# Fitting a minibinder to a Zn-ribbon OB-fold protein

The starting design is an 84-residue minibinder that lays its strands across a Zn-ribbon domain-containing OB-fold protein from Alphaproteobacteria. All structures and outcomes here are computed predictions, with no assay behind them.

Target: MPYLPTDMPFPDLSLDSEEFWRHCNEGRLMFQTCRCCGVVRHPPTPFCGGCQSEHYEWVEAPKTGRIFSYTVVYKESHKSVVGSLPYNIALVEFADFKDLRLVSNIIDMEPSGLHIGMEVILVWEAGPGGQQVPRFMAKRA

Starting design: GLEVEAELEDGKVKVVIETDTGMVVVVEVELGKRVERFVERDDEDDVEAIYVEVEPNPLKGAVYVTLQIMYGNFIYLKNIRLPQ

Co-folded model of the target and the binder:
């Protein structure tokens, strides 16, 4: 079962993010990496914020990440999300991807099981229209 | 679901995010810095949360404001160009 209701809108395919979402549909979590200075960045931008180069390549993230920070939503925001409470919002970071954080959800996890630094593993969740969305699960020891 | 406006003022970028439920989030960020916020609203009958990350980067002739937003399970990746 999807982590949150499947009647939610398709992810925003803005001009700069379209290729990121295309990679997701191919089962790859990819981040822009500057060909000039090597900085990995997210969200997608046409220029590197550090050195202003327009030259980049897509680099695949490790499947394992760690929780950088998170919050848990316990309160009913709307009747349509009653069956989805409580849910979390988590920032995930990856080894060797300095200062890069991906916002996602840790699925199949009780709030009491979440902690900063917790290892998580990438899983894919199909949303409306079949768009693959990156989520994470607790990595088993 | 989200309306996002950004403007450059006095060396900072002010971003206003408005949800379709009327929640308003205002973030001010210095150029070249990043702000990451979990914002929760616990009003009568309106309980919701949003994650907002804003980073304005000065680039020749403009400021590019990148946003990573999660509202509900909606992921928004936006890049707004502000002329300097």
């Amino acid at each position: 079962m999807p982590y949150l209701p499947t009647d939610m809108p398709f992810p925003d395919l803005s001009l700069d993010s379209e290729e990121f979402w295309r990679h997701c549909n191919e089962g790859r979590l990819m981040f822009q990496t500057c060909r000039c200075c090597g900085v990995v960045r997210h969200p997608p931008t046409p220029f590197c914020g550090g050195c202003q180069s327009e030259h980049y390549e897509w680099v695949e993230a490790p499947k394992t990440g760690r929780i950088f920070s998170y919050t848990v939503v316990y309160k009913e925001s709307h009747k349509s999300v009653v069956g989805s409470l409580p849910y979390n919002i988590a920032l995930v970071e990856f080894a060797d991807f300095k200062d890069l954080r991906l916002v996602s959800n840790i699925i199949d996890m009780e709030p009491s099981g979440l902690h900063i630094g917790m290892e998580v593993i990438l899983v894919w969740e199909a949303g409306p229209g079949g768009q693959q969305v990156p989520r994470f699960m607790a990595k088993r020891a | 679901g989200l309306e996002v406006e950004a403007e450059l003022e006095d060396g900072k970028v002010k971003v206003v995010i408005e949800t379709d439920t009327g929640m308003v989030v205002v973030v001010e960020v210095e150029l070249g810095k990043r702000v990451e916020r979990f914002v929760e609203r616990d009003d009568e009958d309106d309980v919701e949360a949003i994650y907002v990350e804003v980073e304005p980067n000065p680039l020749k002739g403009a400021v590019y404001v990148t946003l990573q937003i999660m509202y509900g399970n909606f992921i928004y990746l936006k890049n707004i160009r502000l002329p300097q």

Binder Phe38, Tyr51, Gln68 and Met70 rest on the target's strands, while binder Leu77 lies against target Phe20 and Trp21. Binder Glu36 and Asp42 form salt bridges with target Arg101 and Lys75. Each step alters the incumbent, the best design so far, and is compared with it.

## The binder's strands

What happens on changing binder Gln68 to Leu? The glutamine touches target Pro43, Leu102 and Val103 and hydrogen-bonds to the backbone of Arg101 and Val103.

Prediction: The effect is strongly negative, and no reliable binding mode emerges. Leucine has no amide, so it probably leaves those backbone groups without a partner.

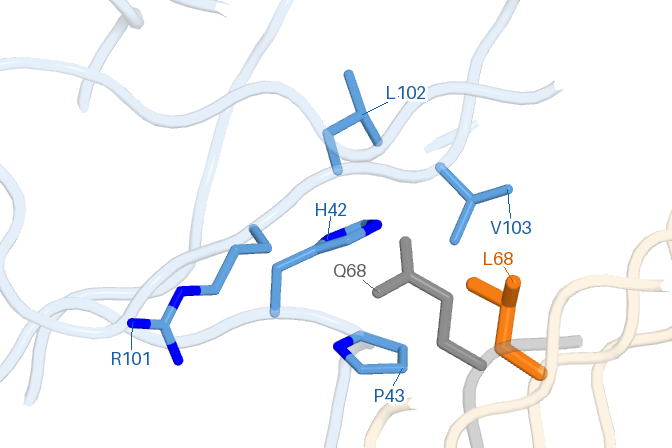
Gln68 to Leu near target Pro43, Arg101 and Val103, with the old side chain gray, the new one orange and target residues blue. The close-ups each come from a single predicted structure, whose polar contacts are dashed; a bond that most other predictions lack is treated as absent in the text.

How about Leu67 to Lys, next door? This binder leucine only grazes target Pro43.

Prediction: The calculation strongly disfavors it and cannot place the binder with confidence. Target contacts do not explain this. Strand side chains alternate direction, so lysine may bury a charge in the binder's own core.

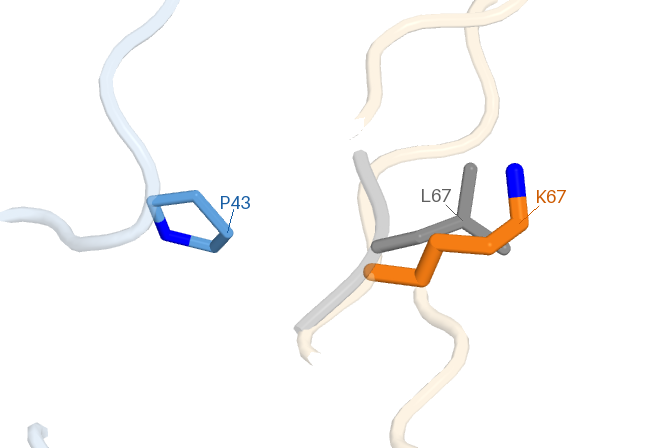
Leu67 to Lys beside target Pro43.

What does Phe38 to Ala do? The binder's ring lies against target Thr71 and Ile89.

Prediction: It is harmful. Alanine touches target Leu91, the binder shifts, and its Val47 loses hold of target Lys75 and Ser77. A methyl group seems too small to fill the ring's place.

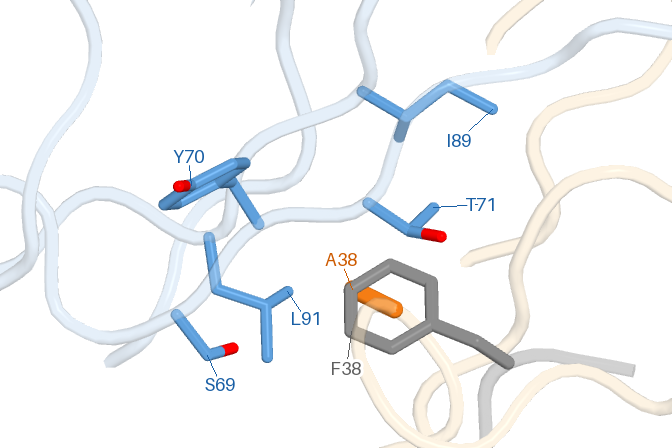
Phe38 to Ala near target Thr71, Ile89 and Leu91.

What if binder Phe74 goes to Ala and Asn79 to Met? Phe74 touches target Met8 and Pro9, and Asn79 hydrogen-bonds to target Asp16.

Prediction: The pair is harmless but no advance, so the starting design stays. Ala74 has no lasting partner, while Met79 finds target Pro46. Either the old contacts matter little or gains and losses cancel.

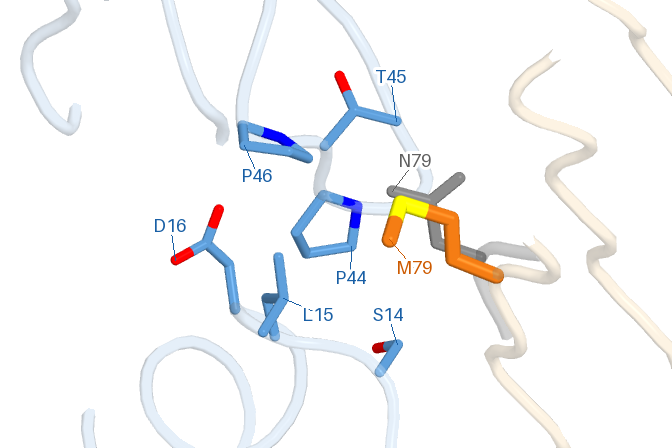
Asn79 to Met near target Asp16 and Pro46.

## Around the target's Lys75 and Arg101

How does binder Val47 to Asp fare? Valine leans on target Lys75 and shares a backbone hydrogen bond with Ser77.

Prediction: The effect is positive, and Asp47 joins the incumbent. The Ser77 bond goes, but aspartate keeps touching Lys75 and hydrogen-bonds to its backbone, while binder Glu44 also gains a bond to that lysine. A polar, acidic residue plausibly suits this basic spot.

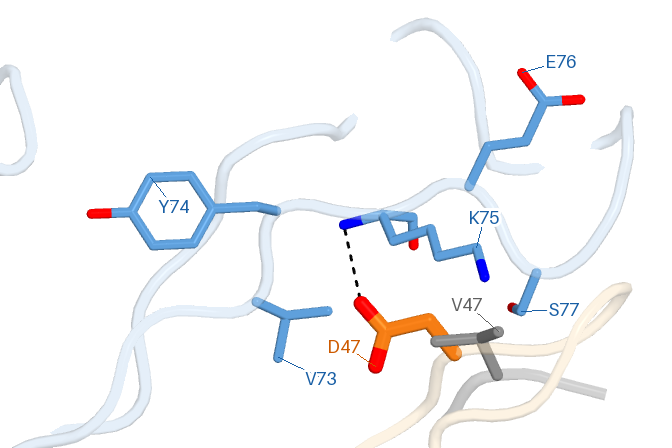
Val47 to Asp beside target Lys75 and Ser77.

What follows from binder Arg34 to Asn with Pro58 to Ser? Arginine hydrogen-bonds to the backbone of target Asp99, close to the like-charged Arg101. Proline brushes target Gln52.

Prediction: The pair is strongly disfavored. Neither new residue keeps a steady hold on the target. Losing arginine's reach or proline's stiffness could be responsible, and this step cannot separate them.

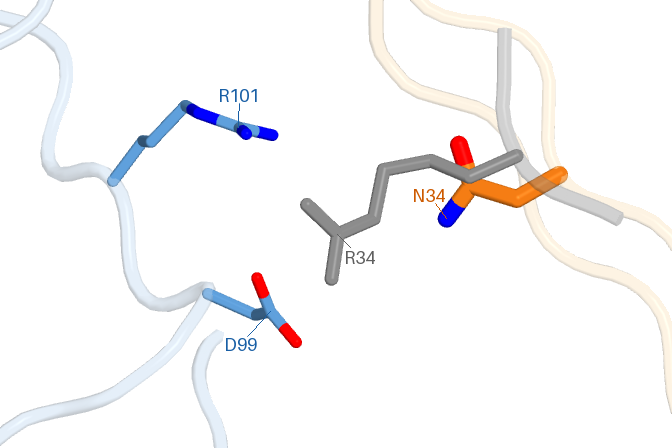
Arg34 to Asn near target Asp99 and Arg101.

What about binder Glu53 to Phe? Glutamate makes only glancing contact with target His42, Pro43 and Arg101.

Prediction: The effect is neutral, and the incumbent stays. The ring settles on Pro43, but binder Gln68 and Arg34 lose their bonds to the target backbone. Nonpolar gains may be offsetting polar losses.

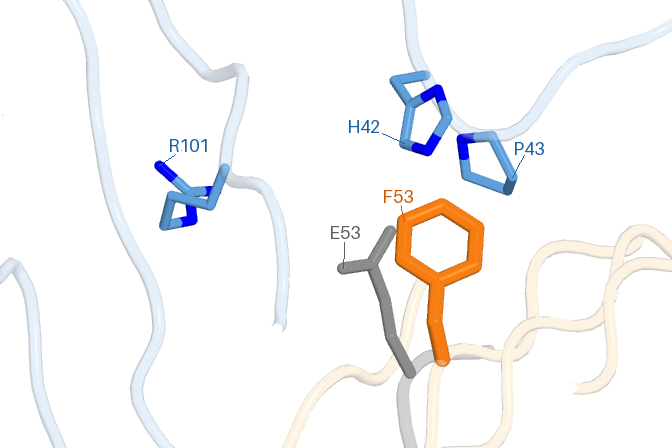
Glu53 to Phe among target His42, Pro43 and Arg101.

What does binder Arg34 to Pro do, at the residue that bonds to target Asp99?

Prediction: The calculation disfavors it. Proline makes no stable target contact, and binder Glu40 and Glu44 lose hydrogen bonds to target Thr71 and Lys75. Arginine's bond appears to be worth the nearby like charge, though proline may also distort the loop.

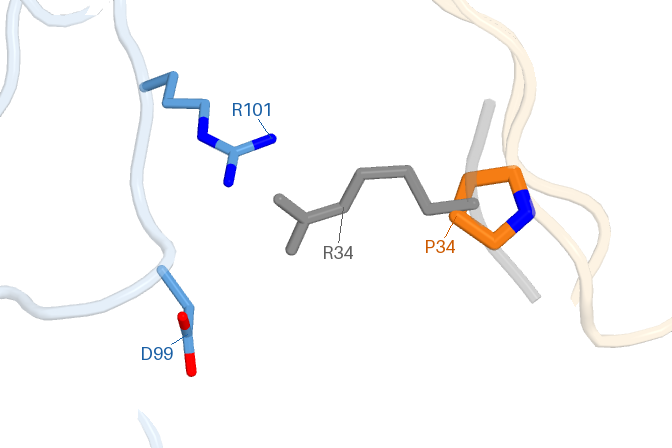
Arg34 to Pro near target Asp99 and Arg101.

## The face of the target's sheet

How does binder Phe38 to Ile compare? In the current incumbent, the ring covers target Ser69, Tyr70, Thr71, Ile89 and Leu91.

Prediction: This substitution has a negative effect. Isoleucine retains only Thr71. Taken with the alanine result, this suggests that the patch needs a broad side chain as well as a nonpolar one.

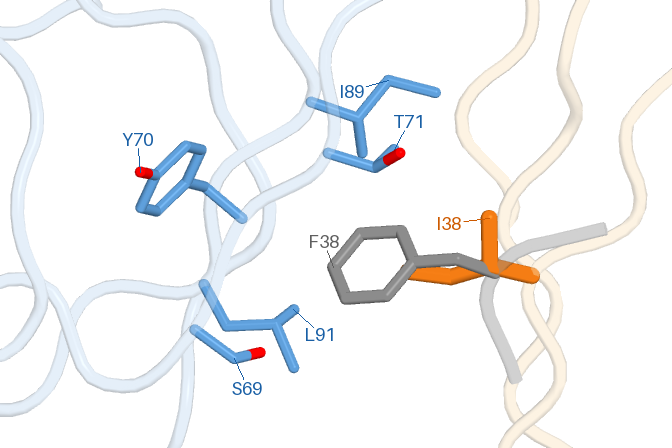
Phe38 to Ile over target Ser69, Tyr70, Thr71, Ile89 and Leu91.

What if binder Phe38 goes to Gln and Gln68 to Trp? Phe38 covers the patch around target Ile89, and Gln68 bonds to the backbone of target Arg101 and Val103.

Prediction: The combination is very harmful, leaving no trustworthy model of the complex. Glutamine may be too polar for the patch and tryptophan too bulky for its slot, but neither can be singled out.

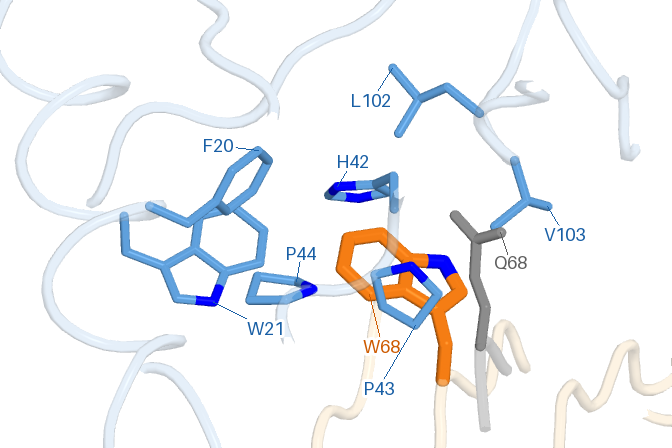
Gln68 to Trp near target Trp21, Pro43 and Val103.

And binder Gln68 to Tyr? Besides its backbone bonds, the glutamine touches target Pro43 and Val103.

Prediction: The effect is negative. Tyrosine touches target His42, Pro43 and Val103 and keeps the bond to Val103, but loses the one to Arg101. That partial replacement may be why it suffers less than leucine.

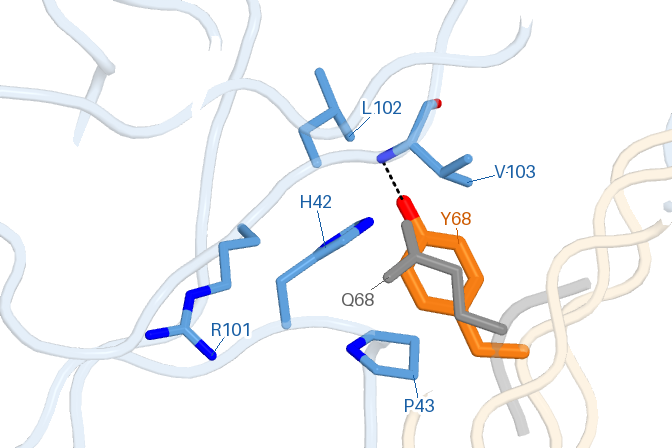
Gln68 to Tyr near target His42, Pro43, Arg101 and Val103.

What comes of binder Arg34 to Tyr with Ala49 to Leu? Arginine bonds to target Asp99, while alanine skims target Val73, Tyr87 and Ile89.

Prediction: Together they are disfavored. Tyrosine only brushes target Arg101, leucine meets Val73, and binder Phe38 loses touch with target Ser69, Tyr70 and Leu91. The missing bond, crowding by leucine, or both could be the cause.

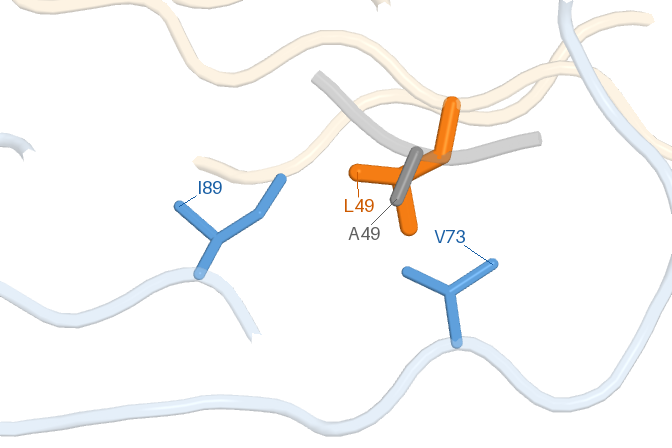
Ala49 to Leu beside target Val73 and Ile89.

## The loops around the rim

What happens with Gly72 to Pro? This glycine, in a binder loop, lightly touches target Tyr87.

Prediction: The calculation favors it, so Pro72 is carried forward alongside Asp47. Proline nestles against target Met8, His78 and Val81, and binder Asp47 gains a backbone-to-backbone bond with target Lys75. The ring likely adds contact surface while stiffening the loop.

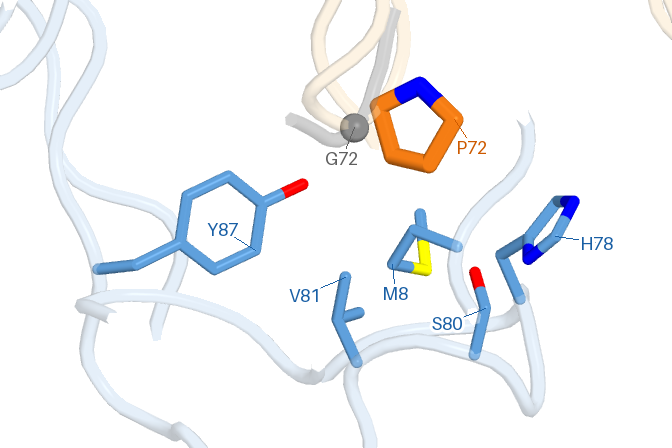
Gly72 to Pro near target Met8, His78 and Val81.

How do binder Glu53 to Phe and Phe74 to Met work together? Glu53 grazes target His42, Pro43 and Arg101, and Phe74 rests on target Met8 and Pro9.

Prediction: The pair is harmful. Met74 runs along target Pro9, Phe10 and Pro11, and Phe53 meets Pro43. Binder Gln68 again loses its bonds to the target backbone, a possible source of the decline.

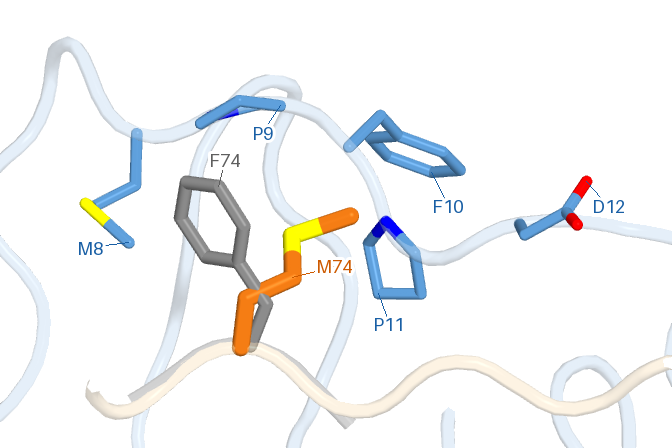
Phe74 to Met along target Met8, Pro9, Phe10 and Pro11.

What does binder Glu53 to Phe do alone, at that loose contact with target His42, Pro43 and Arg101, now that Pro72 is present?

Prediction: Here the effect is negative, so the previous decline need not involve Met74. The ring reaches Pro43 and Gln68 loses its bonds, as in every design with Phe53. The trade looks even at best, and the contacts do not clearly explain why it was neutral earlier.

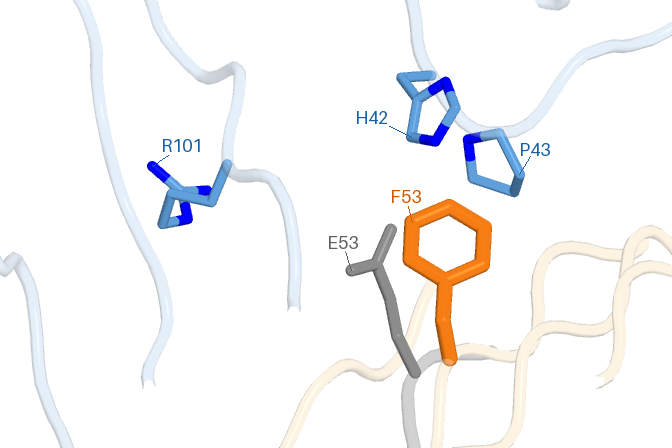
Glu53 to Phe beside target His42, Pro43 and Arg101.

What about binder Tyr64 to Gln with Phe74 to Gly? Tyrosine lies against target Phe47, and phenylalanine against target Met8 and Pro9.

Prediction: The pair is helpful, and both substitutions enter the incumbent. Gln64 touches target Thr45 and hydrogen-bonds to the backbone of Phe47, while Gly74 merely grazes target Leu4. Binder Pro58 also gains a backbone bond to target Gln52. These bonds may drive the gain, but neither substitution is tested alone.

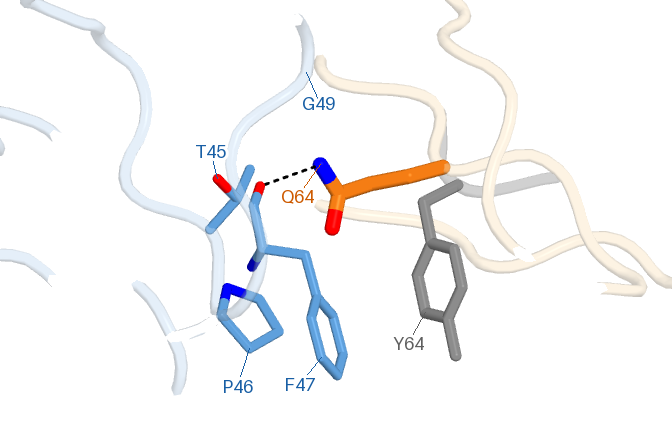
Tyr64 to Gln near target Thr45, Pro46 and Phe47.

## What this target wants

The best design carries Val47 to Asp, Tyr64 to Gln, Gly72 to Pro and Phe74 to Gly. It is predicted to bind far better than the start, with a confidently modelled interface.

Final design: GLEVEAELEDGKVKVVIETDTGMVVVVEVELGKRVERFVERDDEDDDEAIYVEVEPNPLKGAVQVTLQIMYPNGIYLKNIRLPQ

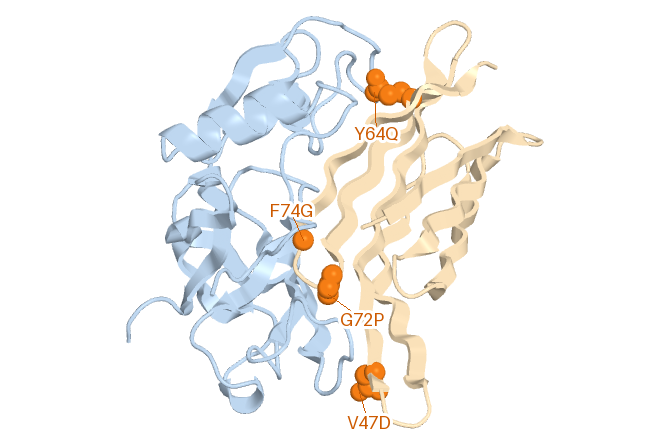
The final complex, with the target pale blue, the binder pale orange and side chains that differ from the start as orange spheres.

The predictions favor a binder that combines broad nonpolar contact with hydrogen bonds to the target's backbone. Binder position 68 wants glutamine, bonded to target Arg101 and Val103. Position 38 wants a wide ring over target Thr71, Ile89 and Leu91, and position 34 does best with arginine reaching target Asp99. Binder Tyr51, Met70 and Leu77 supply further nonpolar contact, though none is varied here.

At the rim, the predictions favor aspartate at binder position 47 beside target Lys75, and proline at 72 against target His78 and Val81. Glutamine at 64, beside target Phe47, is favored in company with glycine at 74, where a ring appears dispensable. They argue against lysine at binder position 67, smaller side chains at 38, leucine or aromatics at 68, and phenylalanine at 53, whose new contact comes with the loss of Gln68's hydrogen bonds.